Mutating a nanobody against YgiN

The target is the bacterial quinol monooxygenase YgiN: MANRTVSVLARITARPDKIEELKSLLLGLVAETRKENGCINYHLLHNNADPCDFTFVEEWASDSDIDSHFTTVHVQHAFSKAASLLAKEPDIQRFSIIG

The starting binder is a nanobody, numbered sequentially along its chain: EVQLVESGGGLVQPGGSLRLSCAASGRTDSINFMAWYRQAPGKGRELVAGIFANGVRLYADSVKGRFTISRDNAKNTLYLQMNSLRPEDTAVYYCVAYLLEEDDDDDDDDEVLQYWGQGTLVTVSS

Computed backbone of the complex, before any changes:
């Protein structure tokens, strides 16, 4: 746990006419995700310069915990509702902390 | 009531290609999101790629640039084109469909229904 965490940046872009709807959907993920085993941090950021641009900044105990996150009901619910809200392909990348 | 049947798995050498197919039947017009998950021996299932009903696609970082998800709505078939395969891609690949059950009146929760195929084995080995 202490030295093998995995960081995630998940970049999600709203359609211009769906910003508030996407924001609400993404906020709905935060409380449930923080309850998951292995979730260390889970923050939703809104780009001050681009209102369509949202980023989750996440820290997980392991890759396996991230894999489990994508099988949860709250994530699957978000996937089911996201089709009309997204402007482009979400960008989800995993990182190791090196500094 | 969605049924999913995967095909296209097999044995391939590193650097090779395979194309997986998933034929969907039943309530296919109600599907909001379709995806491929995979499960390697001794590991949990992981999301590989997904495609939303409006055509927006989602990829796991480990497969970006190598795998392409697509859907043929006329044939109700989901595809995964897998190029530049690596031994780490060895897994059983599952097709998954997600429906949002519209119980719109008395509760704030739409029910998520998910349907899984039986899986198709991909082995990448020299």
């Amino acid at each position: 746990m202490a030295n093998r965490t995995v960081s995630v940046l998940a970049r999600i872009t709203a359609r211009p006419d769906k910003i508030e709807e996407l924001k609400s959907l993404l906020l709905g993920l935060v409380a449930e995700t923080r309850k998951e085993n292995g979730c260390i941090n889970y923050h939703l950021l809104h780009n001050n310069a681009d209102p369509c641009d949202f980023t989750f900044v996440e820290e997980w105990a392991s890759d396996s915990d991230i894999d489990s996150h994508f099988t949860t009901v709250h994530v699957q619910h978000a996937f089911s509702k996201a089709a009309s809200l997204l402007a482009k392909e979400p960008d989800i990348q995993r990182f190791s902390i090196i500094g | 009531e969605v049924q999913l049947v995967e095909s296209g798995g097999g044995l391939v050498q590193p650097g090779g290609s395979l194309r997986l197919s998933c034929a969907a039947s039943g309530r296919t017009d109600s599907i909001n999101f379709m995806a491929w998950y995979r499960q390697a021996p001794g590991k949990g299932r992981e999301l590989v790629a997904g495609i939303f009903a409006n055509g927006v696609r989602l990829y796991a970082d480990s497969v970006k640039g190598r795998f392409t998800i697509s859907r043929d709505n006329a044939k109700n078939t989901l595809y995964l084109q897998m190029n530049s395969l690596r031994p780490e891609d060895t897994a059983v690949y599952y097709c998954v469909a997600y429906l949002l059950e519209e119980d719109d009146d008395d509760d704030d929760d739409d029910e998520v229904l998910q349907y899984w195929g039986q899986g198709t084995l991909v082995t990448v080995s020299s």

Every structure and binding outcome here is a computed prediction, not a lab measurement.

1. Problem: Binder Val56, in the CDR2 loop, only grazes target Leu86, Lys88, Glu89 and Pro90. Would Val56Ile strengthen the grip? Solution: Yes, predicted binding strengthens, and this design becomes the baseline for further mutations. Ile56 rests against target Leu86, Lys88 and Glu89. Its extra carbon probably closes a small gap against this target loop.

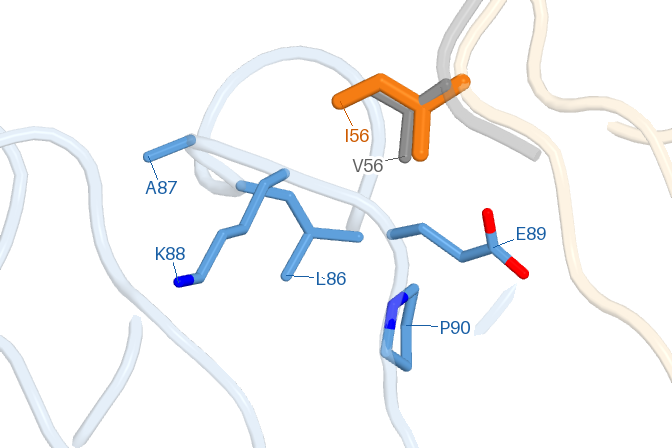
Val56Ile beside target Leu86 through Pro90, with the old side chain gray, the new one orange and target residues blue. Only one of the repeated predictions is pictured each time, with dashes for its possible hydrogen bonds; the text counts only contacts that most of the models share.

2. Problem: Binder Tyr98, in CDR3, lies against target Gln76. Is Tyr98Phe predicted to improve on the baseline? Solution: Yes, it is an improvement, and it is kept. Phe98 still meets target Gln76, which suggests that the ring supplies the useful contact. The hydroxyl may cost more to remove from water than it repays.

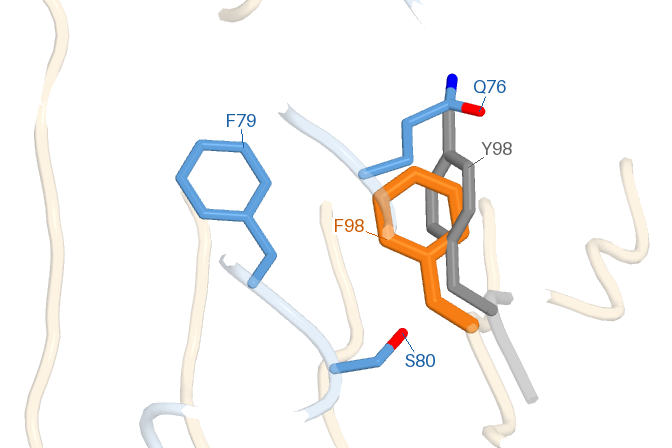
Tyr98Phe with target Gln76, Phe79 and Ser80.

3. Problem: In CDR2, binder Ile56 contacts target Leu86, Lys88 and Glu89, while binder Leu58 sits against target Phe79, Pro90 and Ile92. Does Ile56Val + Leu58Asn make the binder stick better? Solution: No, predicted binding is far worse, so the baseline stays. The binder docks differently. Its Val56 meets target Phe79, Glu89 and Pro90, with a backbone hydrogen bond to Glu89, while its Asn58 touches target Phe70 and hydrogen bonds to Asp67 and Arg94. A polar amide plausibly suits leucine's hydrophobic patch poorly, though this design also undoes an earlier gain.

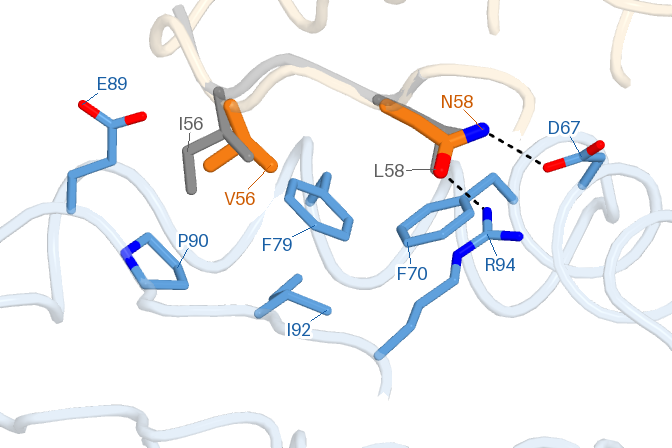
Ile56Val + Leu58Asn near target Asp67, Phe79, Glu89 and Arg94, with the baseline overlaid on the variant's pose.

4. Problem: Binder Asn32 in CDR1 and Asn54 in CDR2 touch target Ser80 and Ala83 respectively, each hydrogen bonding to its partner's backbone. Would I regret ordering Asn32Asp + Asn54Asp? Solution: No, predicted binding improves, and both mutations join the baseline. Asp32 still touches target Ser80, without the hydrogen bond. Asp54 stays against target Ala83, forms a salt bridge with Arg15 and hydrogen bonds to the Ser84 backbone. Binder Phe52 and Ile56 lose contact with target Ala83 and Glu89, respectively. The new charge pair may outweigh those losses, but the two mutations are not separated here.

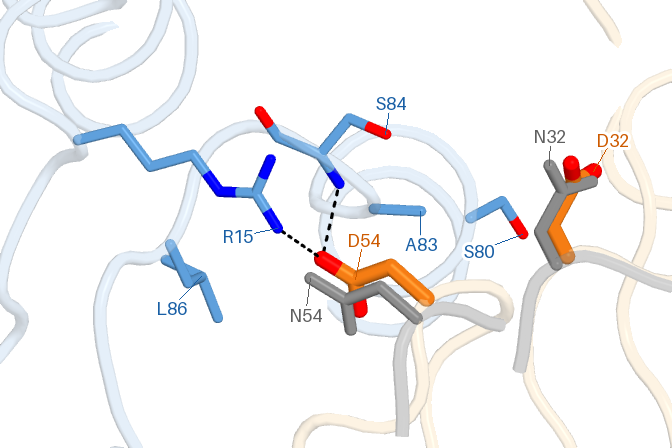
Asn32Asp + Asn54Asp with target Arg15, Ser80, Ala83 and Ser84.

5. Problem: Binder Asp54 engages target Arg15, Ala83 and Ser84, and binder Ile56 meets target Leu86 and Lys88. In CDR3, Leu99 brushes target Ser80, and Leu100 lies against target Ser80 and Lys81. Would Asp54Leu + Ile56Met + Leu99Gln + Leu100Asn tighten the grip? Solution: No, the predicted grip is far weaker, and the design is dropped. No reliable pose emerges, so its contacts are unknown. Leucine cannot make the salt bridge, which may be part of the cost.

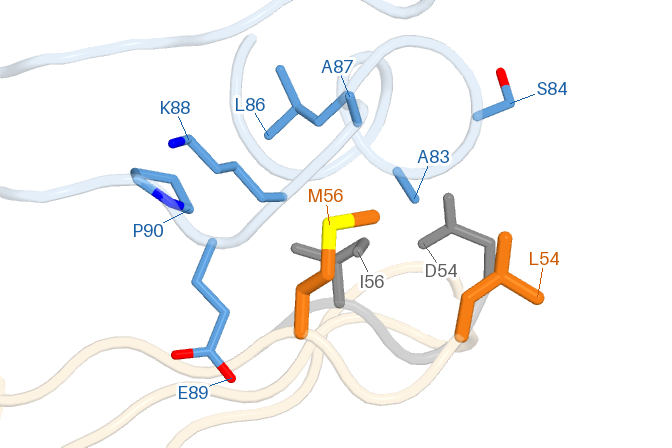
Asp54Leu and Ile56Met near target Ala83, Ser84, Leu86 and Lys88.

6. Problem: Binder Asp32 and Phe33, in CDR1, touch target Ser80 and Phe79 respectively. Binder Ala53 grazes target Ala83, and binder Leu100 meets target Ser80 and Lys81. Is Asp32His + Phe33Trp + Ala53Met + Leu100Tyr an improvement? Solution: No, it is a large predicted step backward and is discarded. His32 hydrogen bonds to target Gln76 and touches Phe79 and Ser80. Trp33 stays on target Phe79, Tyr100 meets target His77 and Ser80, and Met53 finds no steady partner. The pose shifts, giving binder Arg57 a salt bridge to target Glu89 but pulling binder Tyr37 off target Phe70 and Thr71. Four larger side chains together may crowd the original fit.

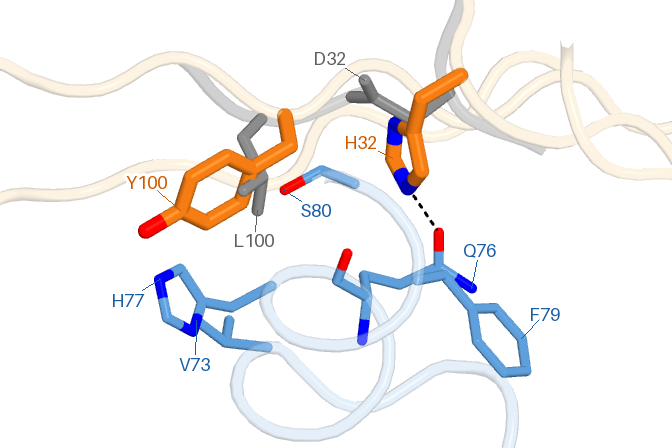
Asp32His and Leu100Tyr near target Gln76, His77, Phe79 and Ser80, with the baseline overlaid on the variant's pose.

7. Problem: Binder Phe33 and Leu58 share target Phe79, binder Asp54 pairs with target Arg15, and binder Leu100 touches target Ser80 and Lys81. Does Phe33Asn + Asp54Glu + Leu58Arg + Leu100Phe help the binder stick? Solution: No, modelled binding is much worse, and the baseline holds. The binder cannot be placed with confidence. Swapping two hydrophobic partners of target Phe79 for polar or charged ones is a plausible cause, though no single mutation can be blamed.

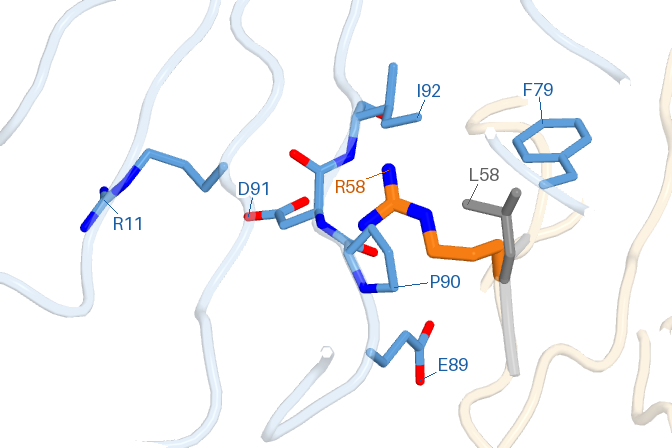
Leu58Arg overlaid on the baseline pose, near target Phe79, Pro90 and Ile92.

8. Problem: Binder Asp110, in CDR3, forms a salt bridge with target Lys81. Is Asp110Gly something I'd regret ordering? Solution: Not really; predicted binding is about the same, and the baseline keeps Asp110. Gly110 only skims target His77, and binder Leu100 loses contact with target Ser80. This salt bridge seems to add little, perhaps because water satisfies both charges nearly as well.

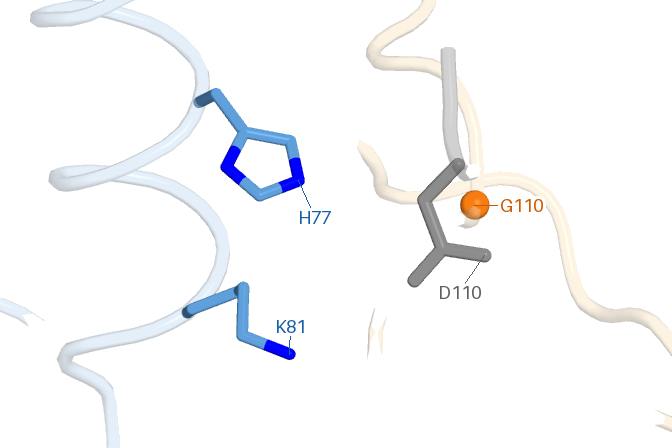
Asp110Gly with target His77 and Lys81.

9. Problem: Binder Arg57, in CDR2, hardly reaches target Glu89 and Pro90, and binder Leu99 just brushes target Ser80. Would Arg57Thr + Leu99Ile strengthen the grip? Solution: No, predicted binding stays roughly where it was, as does the baseline. Thr57 hydrogen bonds to target Glu89, while Ile99 makes no lasting target contact. Both positions appear peripheral, and the new bond may merely replace one with water.

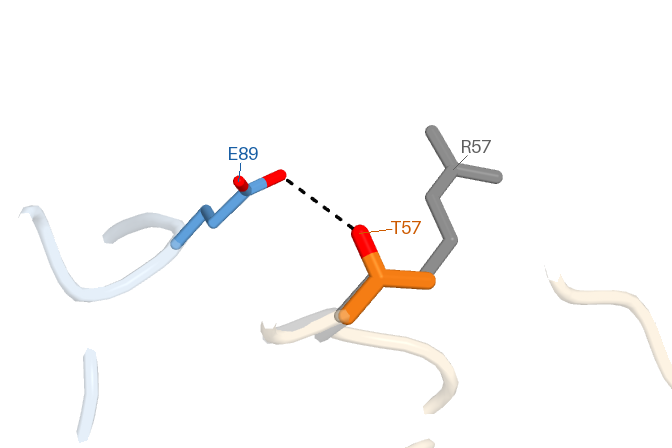
Arg57Thr with target Glu89.

10. Problem: Binder Asp32 touches target Ser80, and binder Ile56 rests on target Leu86 and Lys88. Is Asp32Asn + Ile56Asp expected to beat the baseline? Solution: No, it is predicted to be far worse and is left behind. There is no trustworthy pose. Earlier baselines tolerate Asn32, so suspicion falls on Asp56, which would put a negative charge near the target's hydrophobic Leu86 and acidic Glu89, though it is not tested alone.

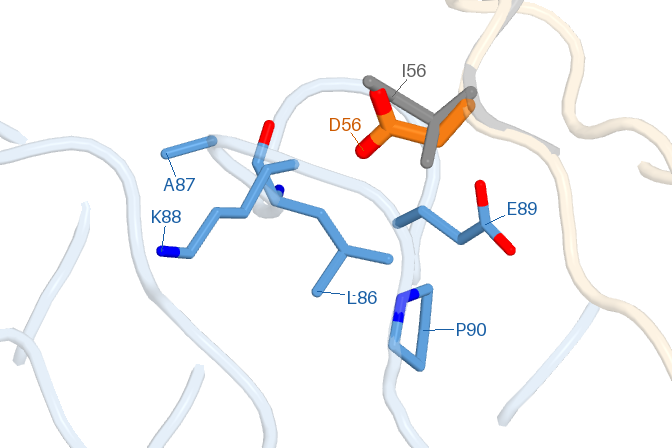
Ile56Asp overlaid on the baseline pose, beside target Leu86 through Pro90.

11. Problem: Binder Arg57 and Leu99 only graze the target, binder Asp110 pairs with target Lys81, and binder Gln114, in CDR3, touches and hydrogen bonds to target Gln76. Does Arg57Thr + Leu99Ile + Asp110Tyr + Gln114Asn make the binder stick better? Solution: Yes, predicted binding improves, and all four enter the baseline. Tyr110 lies against target His77, Asn114 keeps the bond to target Gln76, Thr57 bonds to target Glu89, and Ile99 has no steady partner. Binder Glu102 takes over the salt bridge to target Lys81, and binder Phe52 gains target Pro90. Since the first two mutations are neutral in design 9, the gain probably involves Tyr110, Asn114 or both.

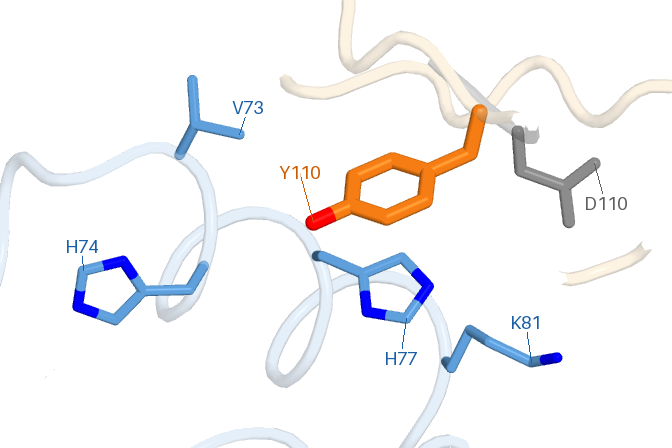
Asp110Tyr with target Val73, His74, His77 and Lys81.

12. Problem: Binder Asp54 pairs with target Arg15, touches Ala83 and bonds to the Ser84 backbone. Would I regret ordering Asp54Ser? Solution: Probably; predicted binding gets worse, so Asp54 stays. Ser54 touches target Ala83 and hydrogen bonds to its backbone, much as the original asparagine does. This single mutation suggests that a neutral hydrogen bond cannot replace aspartate's hold on target Arg15 and Ser84.

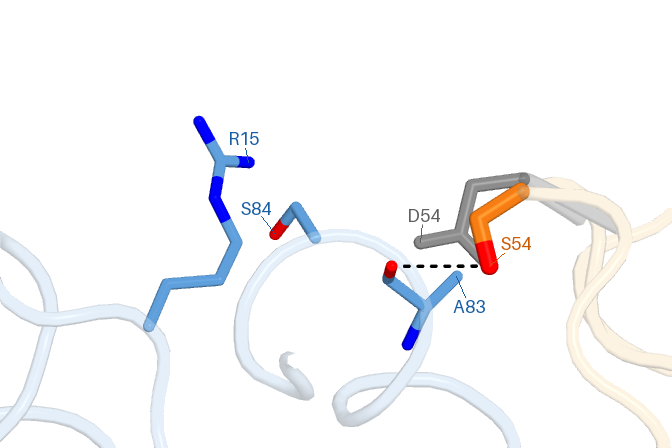
Asp54Ser with target Arg15, Ala83 and Ser84.

13. Problem: Binder Phe33 sits against target Phe79, and binder Tyr59, in CDR2, against target Glu89. Would Phe33Leu + Tyr59Asn firm up the grip? Solution: No, the computed grip weakens sharply, and neither mutation is kept. Leu33 still meets target Phe79, but Asn59 scarcely reaches target Glu89. Binder Leu47 also loses target Phe79, and binder Phe52 loses target Ala82 and Pro90. Removing both rings seems to loosen the neighboring packing, though their separate roles are unresolved.

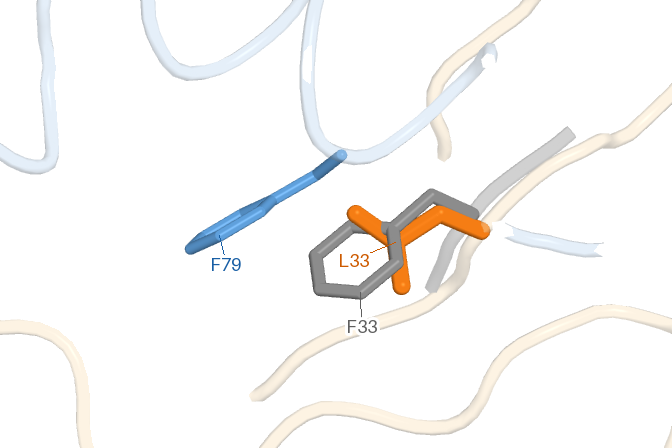
Phe33Leu with target Phe79.

14. Problem: Binder Asp54 ties CDR2 to target Arg15, Ala83 and Ser84. Is Asp54Pro an improvement on the baseline? Solution: No, it is a large predicted step backward and is set aside. Pro54 touches only target Ala83, and the pose moves. Binder Tyr37 switches its hydrogen bond from the backbone of target Phe70 to that of Asp67. Binder Asp32 loses target Ser80, while binder Phe33 gains target Gln76 and Ser80. Besides removing the charge, proline restricts the backbone and may distort the loop.

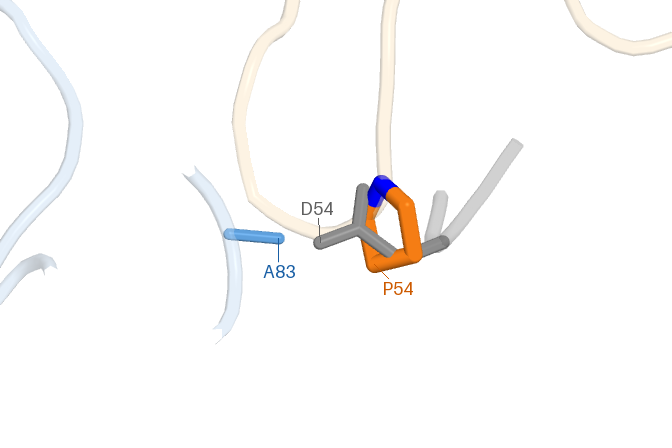
Asp54Pro beside target Ala83, with the baseline overlaid on the variant's pose.

15. Problem: Binder Phe33 and Tyr59 meet target Phe79 and Glu89 respectively. Binder Ile56 covers target Leu86 and Lys88, and binder Leu100 spans target His77, Ser80 and Lys81. Does Phe33Ile + Ile56Lys + Tyr59Gln + Leu100Ser give a stickier binder? Solution: No, predicted binding is far worse, and the baseline is unchanged. Without a dependable pose, contacts cannot explain the result, but altering four packing residues at once likely sacrifices too much hydrophobic surface.

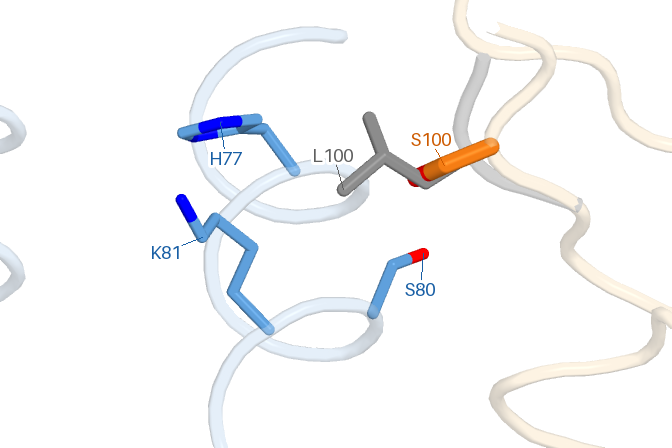
Leu100Ser overlaid on the baseline pose, near target His77, Ser80 and Lys81.

16. Problem: Binder Asn114 hydrogen bonds to target Gln76. Is Asn114Tyr an order I'd regret? Solution: Probably; predicted binding gets much worse, so Asn114 remains. No convincing pose is found. Glutamine and asparagine both make this bond, so the site may suit an amide and lack room for a ring.

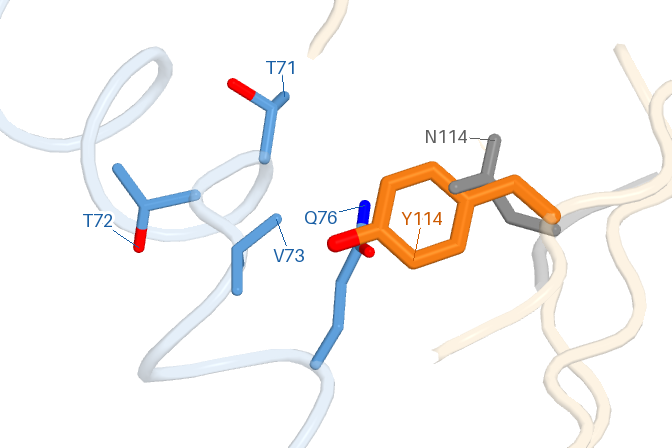
Asn114Tyr overlaid on the baseline pose, near target Thr71, Thr72, Val73 and Gln76.

17. Problem: Binder Asp32 rests against target Ser80. Would Asp32Lys strengthen the grip? Solution: No, the predicted grip weakens, and Asp32 is retained. Lys32 still touches target Ser80, while binder Leu58 loses target Pro90. The local contacts do not explain the drop, though a positive charge may be less welcome near target Lys81.

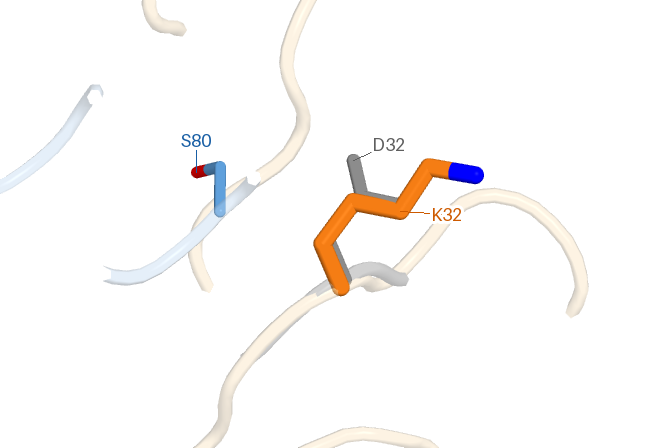
Asp32Lys with target Ser80.

The best overall is design 11, predicted to bind far better than the start and modelled with a confident interface. It carries Asn32Asp + Asn54Asp + Val56Ile + Arg57Thr + Tyr98Phe + Leu99Ile + Asp110Tyr + Gln114Asn.

Its sequence is: EVQLVESGGGLVQPGGSLRLSCAASGRTDSIDFMAWYRQAPGKGRELVAGIFADGITLYADSVKGRFTISRDNAKNTLYLQMNSLRPEDTAVYYCVAFILEEDDDDDDDYEVLNYWGQGTLVTVSS

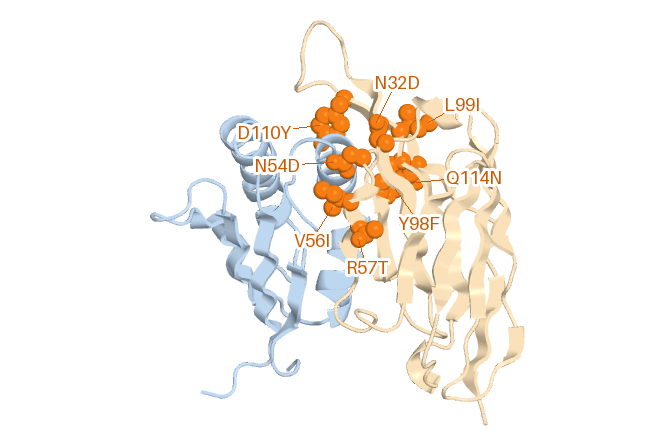
The final complex, with the target pale blue, the binder pale orange and side chains that differ from the start as orange spheres.

The predictions favor a hydrophobic center around target Phe79, built from binder Phe33, Leu47, Phe52 and Leu58. Next to it, they favor isoleucine at binder position 56 against target Leu86 and Lys88, and aspartate at binder position 54 to reach target Arg15 and the Ser84 backbone. Every baseline also keeps binder Tyr59 against target Glu89.

Along the target's helical surface, the favored binder offers Phe98 and an amide at position 114 to target Gln76, and Leu100, Tyr110 and Val112 to target His77. Its framework Tyr37 hydrogen bonds to the backbone of target Phe70. Binder positions 57, 99 and 110 look the most forgiving.

The predictions argue against serine or proline at binder position 54, tyrosine at 114 and lysine at 32. They also disfavor polar or charged replacements for the binder's packing residues at 33, 56, 58, 59 and 100, and enlarging several side chains at once, although that evidence comes only from combined mutations.